User: Which surface of transmembrane protein 267, from Salmonidae, does this minibinder cover?

Target: MRGYHSKLDSSSSAGGTGGSMPLSLAVETEKAQALLQTFSSASLLASTALGAFCVLADHVMQLTLLQQHLWLRAVLDNTVHCLIGLWSWAIVIGLKKKSDFYEVILAGILASVIDLDHFYMAGSLSLKAATSLPHRPPLHCSSLIPVLCFSLRLVLWLGRLKDSWCSLPWLLFISLASHHIRDGVRHGLWVCPFGNTAPISYWLYVSITATLPHLCSVLMYLTGTRDVISTKHGIAIDI

Starting binder: MSFDEAVREFQAILLRLAARLLARRAVREGASPEAYEELVEFFAELHYGLESGDDEAFERRAERRRRYVRRLRRERR

Predicted starting complex, target first:
């Protein structure tokens, strides 16, 4: 046991030399460290605060003045989606470097722009037309979440960009999932082609939203360090 | 059991899972003995950091790991 303490000091300098660890394994050690950070006391308190924010924001949306102004209500509701998306991704990545802020902002923007499909389907820039649609617009189909995320992952893999952009499909997942879960309280989840679910209970929505960053971190880790059973058919599954 | 103790216990479970999965991957990829020793030392130090409860040291160590990986990426270019 005490041998680990003496090696702790020597290993702290190993990063200054041309270490023997391949880049692929070094990246996975970074991911393992990040996973532990997202389950720290601070991160768990941040996700609890996100849940509290959802409750507070939804109460603010019930104010009579907001109910009387369609434009203001639509903007604020969309802003809540934005804040949930960026807050969720901030928990996942921790905001430790400048590029993290760009990713967090992107997550918020992606969570917000999902609602633009209302204007596309209405064929108008009129907010009244966009909110009066007889059918749910296409980006509100929850079946698209795995399709879009896997498609993006595949494109990055084929383009040899996966090392530089490996978090992007997960960022998209956070943005889409957080938006759909919140909308699911009012409308249920539209799972094309299987139909709509019943509306999600309010406290289930809050619970899922608060735990989503942690689930995302686990999934990011498992997919990055997965055990693969190689097959003779040429499909490589990591061992 | 306090909240912090429960959190550290859960983190230790995640640490053991991560260590097992990366060790298997290192063997599968044919990592050199030196690379395997670095991996073992990384997880041993991470475990020690969790037991110490020093959050600032844990965060500084995480930042050093991120800088190391960034340097390796630049060298690959």

Reply: The binder's three helices lie over a mostly helical stretch of the target, from Ser20 to Leu45, and also reach its Lys96, Tyr221 and Thr225. This surface mixes nonpolar residues, such as Leu36 and Phe39, with polar ones, such as Glu28, Thr29 and Gln33. The structures and all effects on binding are computed predictions, not measurements. Each mutant is compared with the parent sequence, the best binder up to that point.

User: What does Q11S+F42Y do?

Reply: Predicted affinity decreases sharply. In the parent, Gln11 on binder helix 1 hydrogen-bonds to the target's Leu36 backbone and touches Phe39, while Phe42 on helix 2 rests against target Thr29. Serine may be too short to replace glutamine, but the mutant cannot be placed reliably, so its contacts are unknown and neither change can be singled out.

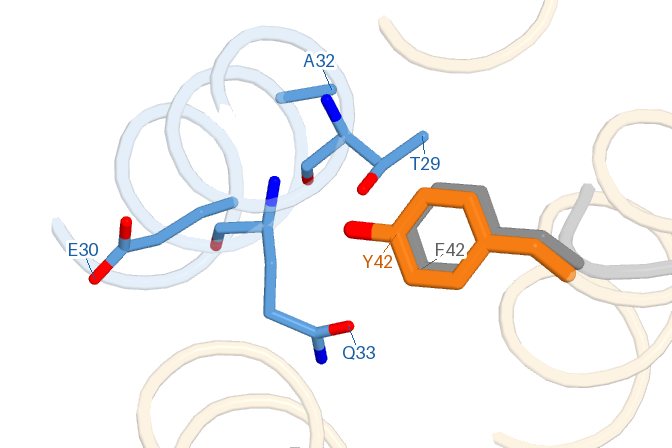
F42Y laid onto the parent's pose near Thr29 and Gln33, with the old side chain gray, the new one orange and target residues blue. In every panel, a dashed line is a polar contact in that particular model; a bond that most other predictions lack is treated as absent in the text.

User: What about R25K+E29I, both on helix 1?

Reply: The modelled interaction is about as strong as before. Lysine keeps arginine's salt bridge to target Glu28, though not its hydrogen bond to the Gly224 backbone. Isoleucine trades a hydrogen bond with target Ser24 for contact with Pro22. The retained charge may explain the tolerance. The parent stays.

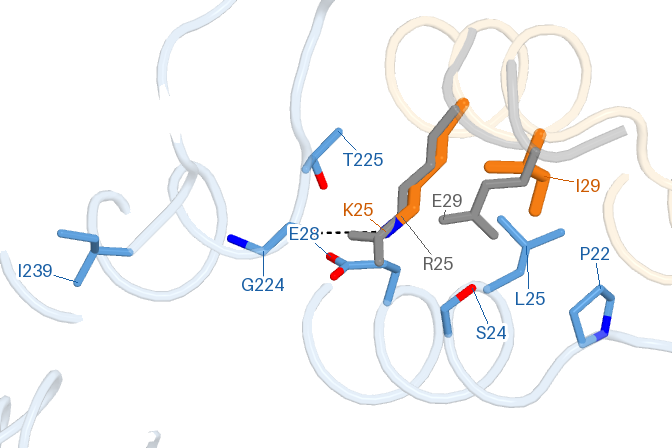
R25K+E29I beside target Pro22, Ser24, Glu28 and Gly224.

User: And L46M+L50I on helix 2?

Reply: Predicted affinity hardly moves. The flexible methionine keeps leucine's contact with target Leu36 and adds Gln33, while position 50, which only grazed Leu36, loses steady contact. The binder shifts without a net benefit, so neither change is kept.

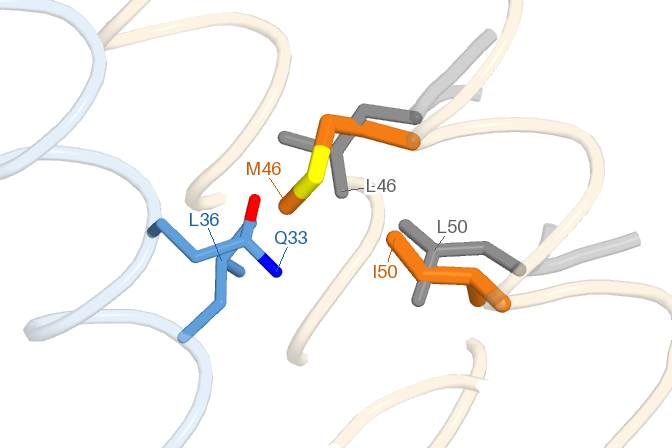
L46M+L50I beside target Gln33 and Leu36.

User: How does E45M+F58Q fare?

Reply: It is predicted to destabilize the complex greatly. Phe58 on binder helix 3 lies against target Leu36 and Gln37, whereas glutamine there holds no steady contact. On helix 2, Glu45 only skims target Leu8, and methionine meets Tyr4 instead. The binder shifts, and its Arg66 loses a hydrogen bond to Gln37. Removing the aromatic ring is a plausible cause, though it is not tested alone.

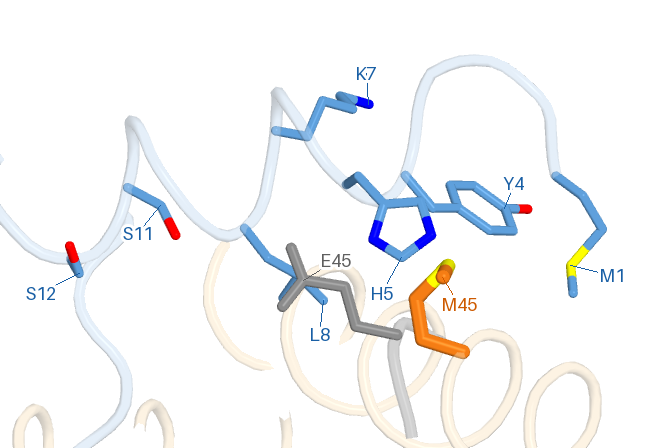
E45M near target Tyr4 and Leu8.

User: What happens with E41D?

Reply: The modelled interaction is essentially unchanged. Neither acid at this helix 2 position makes lasting contact with the target, which probably explains why shortening it matters little. The parent stays.

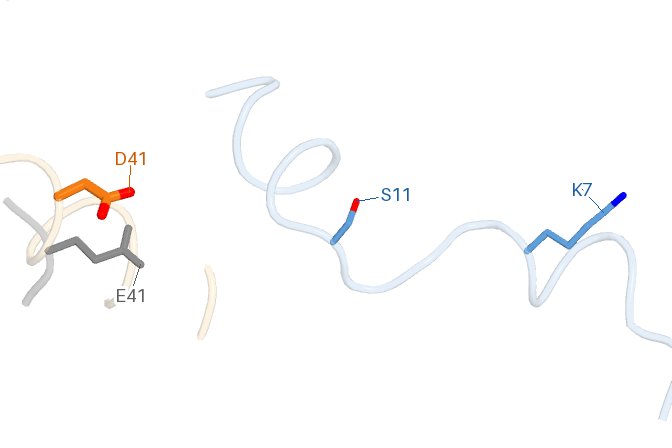
E41D with target Lys7 and Ser11.

User: And with L39M?

Reply: Predicted affinity is about the same. Leu39 on binder helix 2 sits against target Met21, which methionine only brushes. A looser fit here seems tolerable, but the change is not kept.

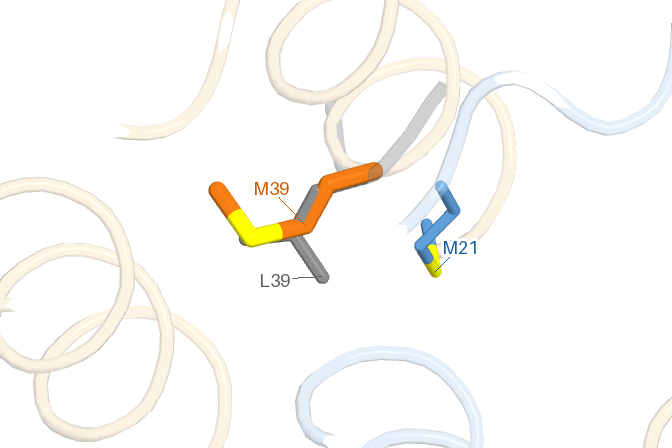
L39M near target Met21, with the old binder laid onto the new pose.

User: What does A18L do?

Reply: The modelled interaction gets stronger. Ala18 on binder helix 1 touches only target Tyr221, while leucine also reaches Ala32 and Leu35. The larger side chain probably fills a hydrophobic space that alanine leaves open, outweighing losses elsewhere such as binder Arg66's hydrogen bond to target Gln37. This mutant becomes the parent sequence.

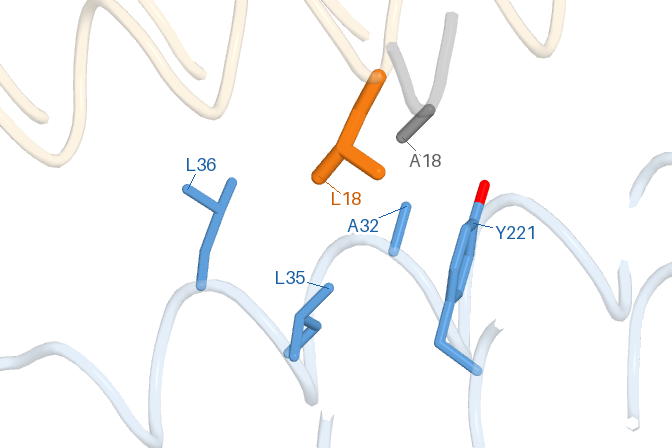
A18L among target Ala32, Leu35, Leu36 and Tyr221.

User: How about R25L?

Reply: Predicted affinity decreases steeply. In this parent, Arg25 forms a salt bridge with target Glu28 and a hydrogen bond to the Thr225 backbone. Leucine lies against target Leu25 and Glu28 but can make neither bond. Since lysine was tolerated in an earlier pair, the positive charge is probably what matters most. Arginine stays.

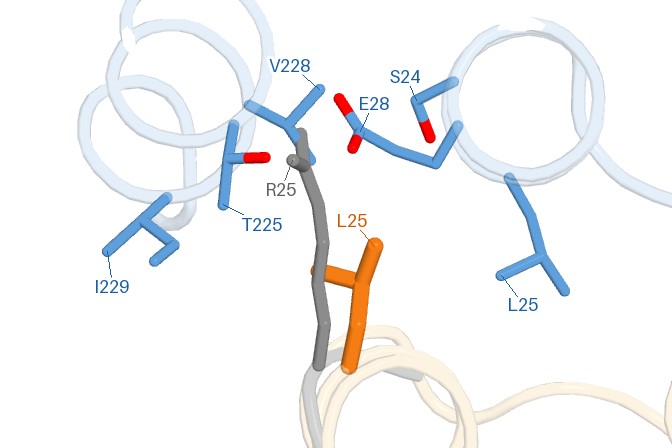
R25L near target Leu25, Glu28 and Thr225.

User: What comes of F3K+A26M?

Reply: The modelled interaction gets much weaker. Phe3, at the start of binder helix 1, covers target Ser41 and Leu45, but lysine finds no steady partner. Nearby, binder Asp4 loses its hydrogen bond to Ser41, and Val7 leaves target Ser40. Methionine at 26 touches target Leu25 just as alanine does. This suggests that a charge in place of the ring loosens the helix end, although the methionine may contribute.

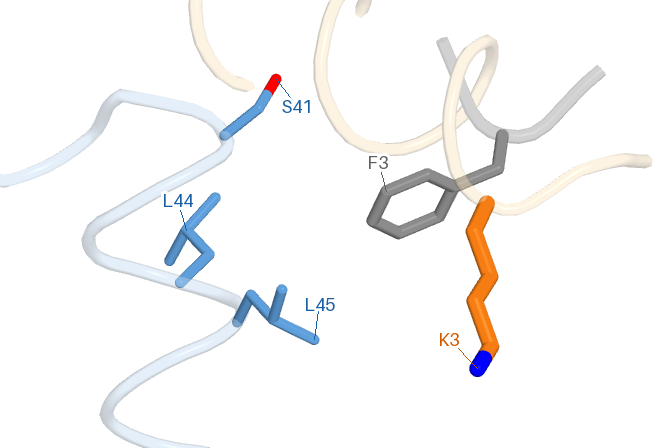
F3K beside target Ser41, Leu44 and Leu45.

User: And F42Y by itself?

Reply: Predicted affinity holds roughly level, so the parent stays. Phe42 touches target Thr29 and Gln33; tyrosine keeps the Thr29 contact and hydrogen-bonds to Gln33, with no evident gain. This points toward Q11S as the trouble in the first mutant, although the parent now differs by A18L.

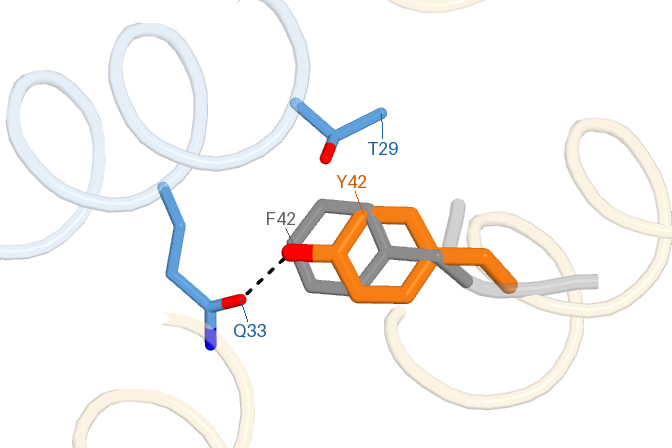
F42Y beside target Thr29 and Gln33.

User: What is the effect of E34R+L46I?

Reply: The pair is predicted to leave the stability of the complex much as it is. On helix 2, arginine settles against target Ser20, which glutamate only grazes, and isoleucine adds target Leu36 to leucine's contact with Gln33. Added contacts evidently need not help, and neither change is carried forward.

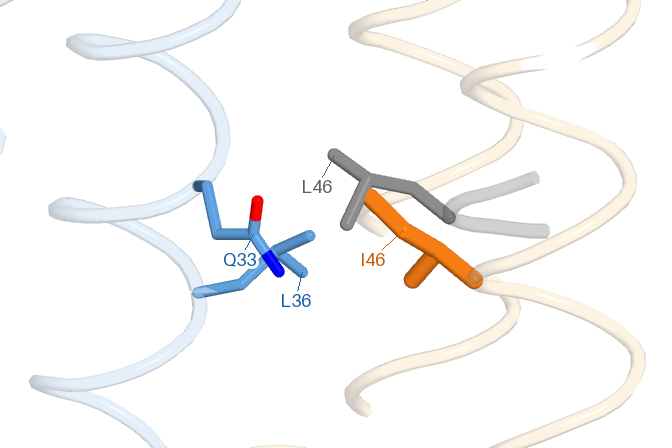
L46I beside target Gln33 and Leu36.

User: And L18M+A62N?

Reply: Predicted affinity decreases by a wide margin. Methionine keeps leucine's target partners, Ala32, Leu35 and Tyr221, and adds Leu36. Asparagine on helix 3 touches target Gln33, as alanine does. These contacts do not explain the drop. Elsewhere, binder Arg25 loses target Thr225 and Val228, and binder Arg65 loses its hydrogen bond to target Thr29, but either change could be responsible.

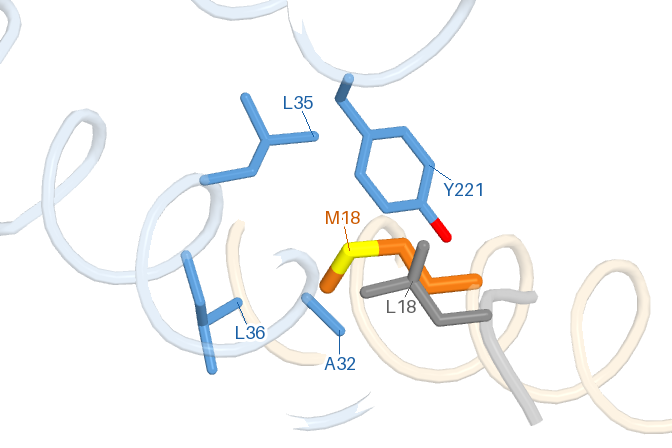
L18M among target Ala32, Leu35, Leu36 and Tyr221.

User: What about F42T+R65A?

Reply: This mutant is predicted to destabilize the complex severely. In the parent, Phe42 covers target Thr29 and Gln33, while Arg65 on helix 3 hydrogen-bonds to Thr29 and touches Glu30. Shrinking both may leave Thr29 uncovered, but no dependable binding arrangement emerges to show this or separate their effects.

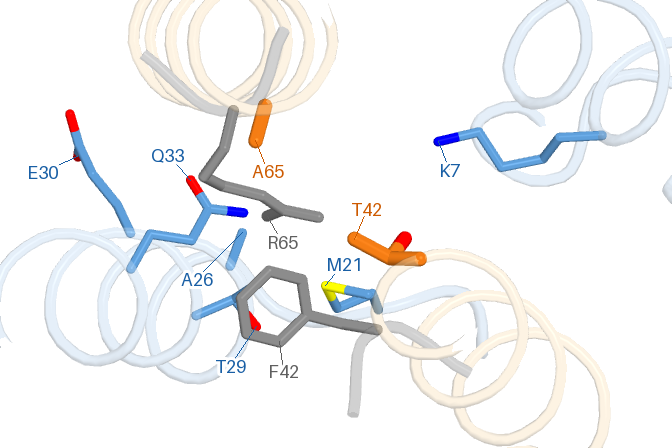
F42T+R65A around target Thr29, Glu30 and Gln33.

User: How does L21R+R65H turn out?

Reply: Predicted affinity increases. Leu21 on binder helix 1 has no steady target contact, whereas the longer arginine reaches Tyr221 and Thr225. Histidine at 65 gives up arginine's hydrogen bond to target Thr29 but still touches Thr29 and Glu30, adds Met21 and Ala26, and hydrogen-bonds to the Ala26 backbone. Both the extra reach and the compact polar ring could help, and neither is tested alone. The parent sequence takes both changes.

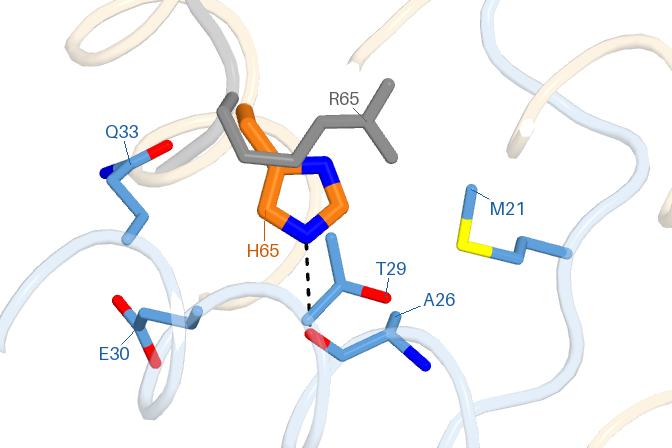
R65H among target Met21, Ala26, Thr29 and Glu30.

User: What does Q11R+R64M do?

Reply: The modelled interaction gets weaker, so the parent stays. Arginine at 11 keeps the hydrogen bond to the target's Leu36 backbone and the Phe39 contact, but otherwise leans on Ser40 instead of Leu36. On helix 3, Arg64 hydrogen-bonds to the target's Gly15 backbone, which methionine's side chain cannot do, and that contact disappears. Either difference could account for the decline.

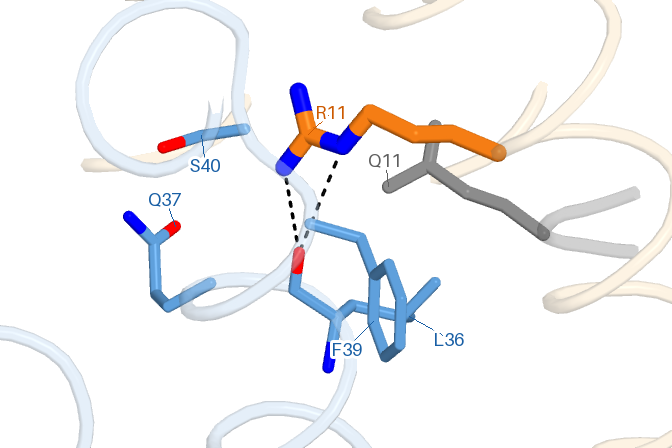
Q11R beside target Leu36, Phe39 and Ser40.

User: And L39I?

Reply: Predicted affinity shows no real difference. Isoleucine keeps leucine's contact with target Met21 and exchanges Thr29 for Leu25. As with methionine, a similarly sized nonpolar side chain seems to serve, and leucine stays.

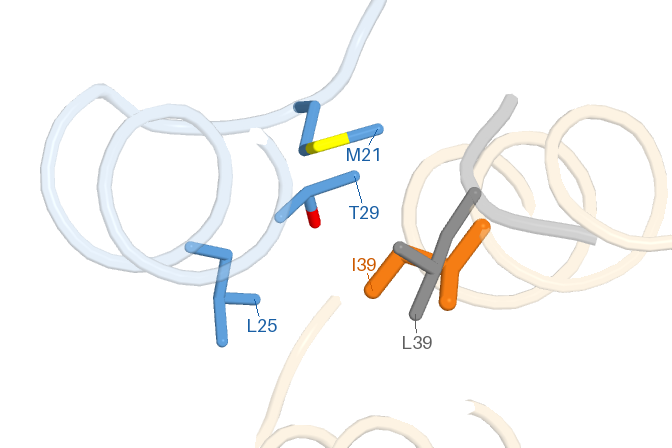
L39I near target Met21, Leu25 and Thr29.

User: Which sequence is best overall, and what does this target want from a binder?

Reply: The best carries A18L+L21R+R65H, with higher predicted affinity than the starting binder and a confidently modelled interface.

Final binder: MSFDEAVREFQAILLRLLARRLARRAVREGASPEAYEELVEFFAELHYGLESGDDEAFERRAERHRRYVRRLRRERR

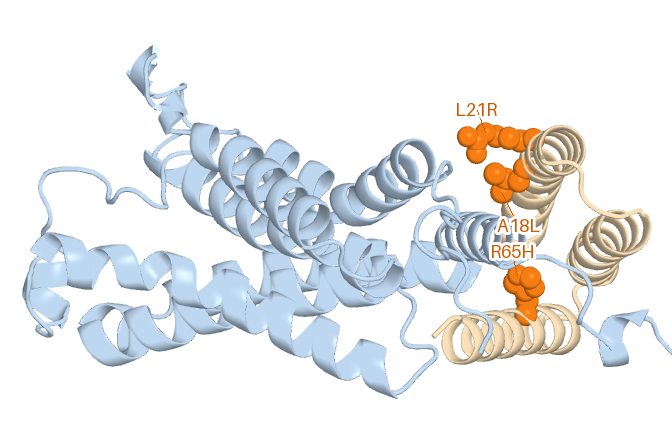
The final complex, with the target pale blue, the binder pale orange and side chains that differ from the start as orange spheres.

The predictions most clearly favor leucine over alanine at binder position 18, against target Ala32, Leu35 and Tyr221, and a positive side chain at 25, facing target Glu28. They also favor Arg21 and His65 as a pair, the first reaching target Tyr221 and Thr225, the second lying by Ala26 and Thr29.

Less certainly, since the evidence comes from paired changes, they favor keeping aromatic rings at binder positions 3, 42 and 58, over target Leu45, Thr29 and Leu36 respectively, with Gln11 and Arg64 hydrogen-bonding to the target backbone. Positions 39 and 46 tolerate similar nonpolar residues, and 41 takes either acid.

The predictions argue against removing the charge at 25, replacing those rings with charged or smaller polar side chains, or combining Met18 with Asn62. Extra contacts alone are no assurance of stronger predicted binding.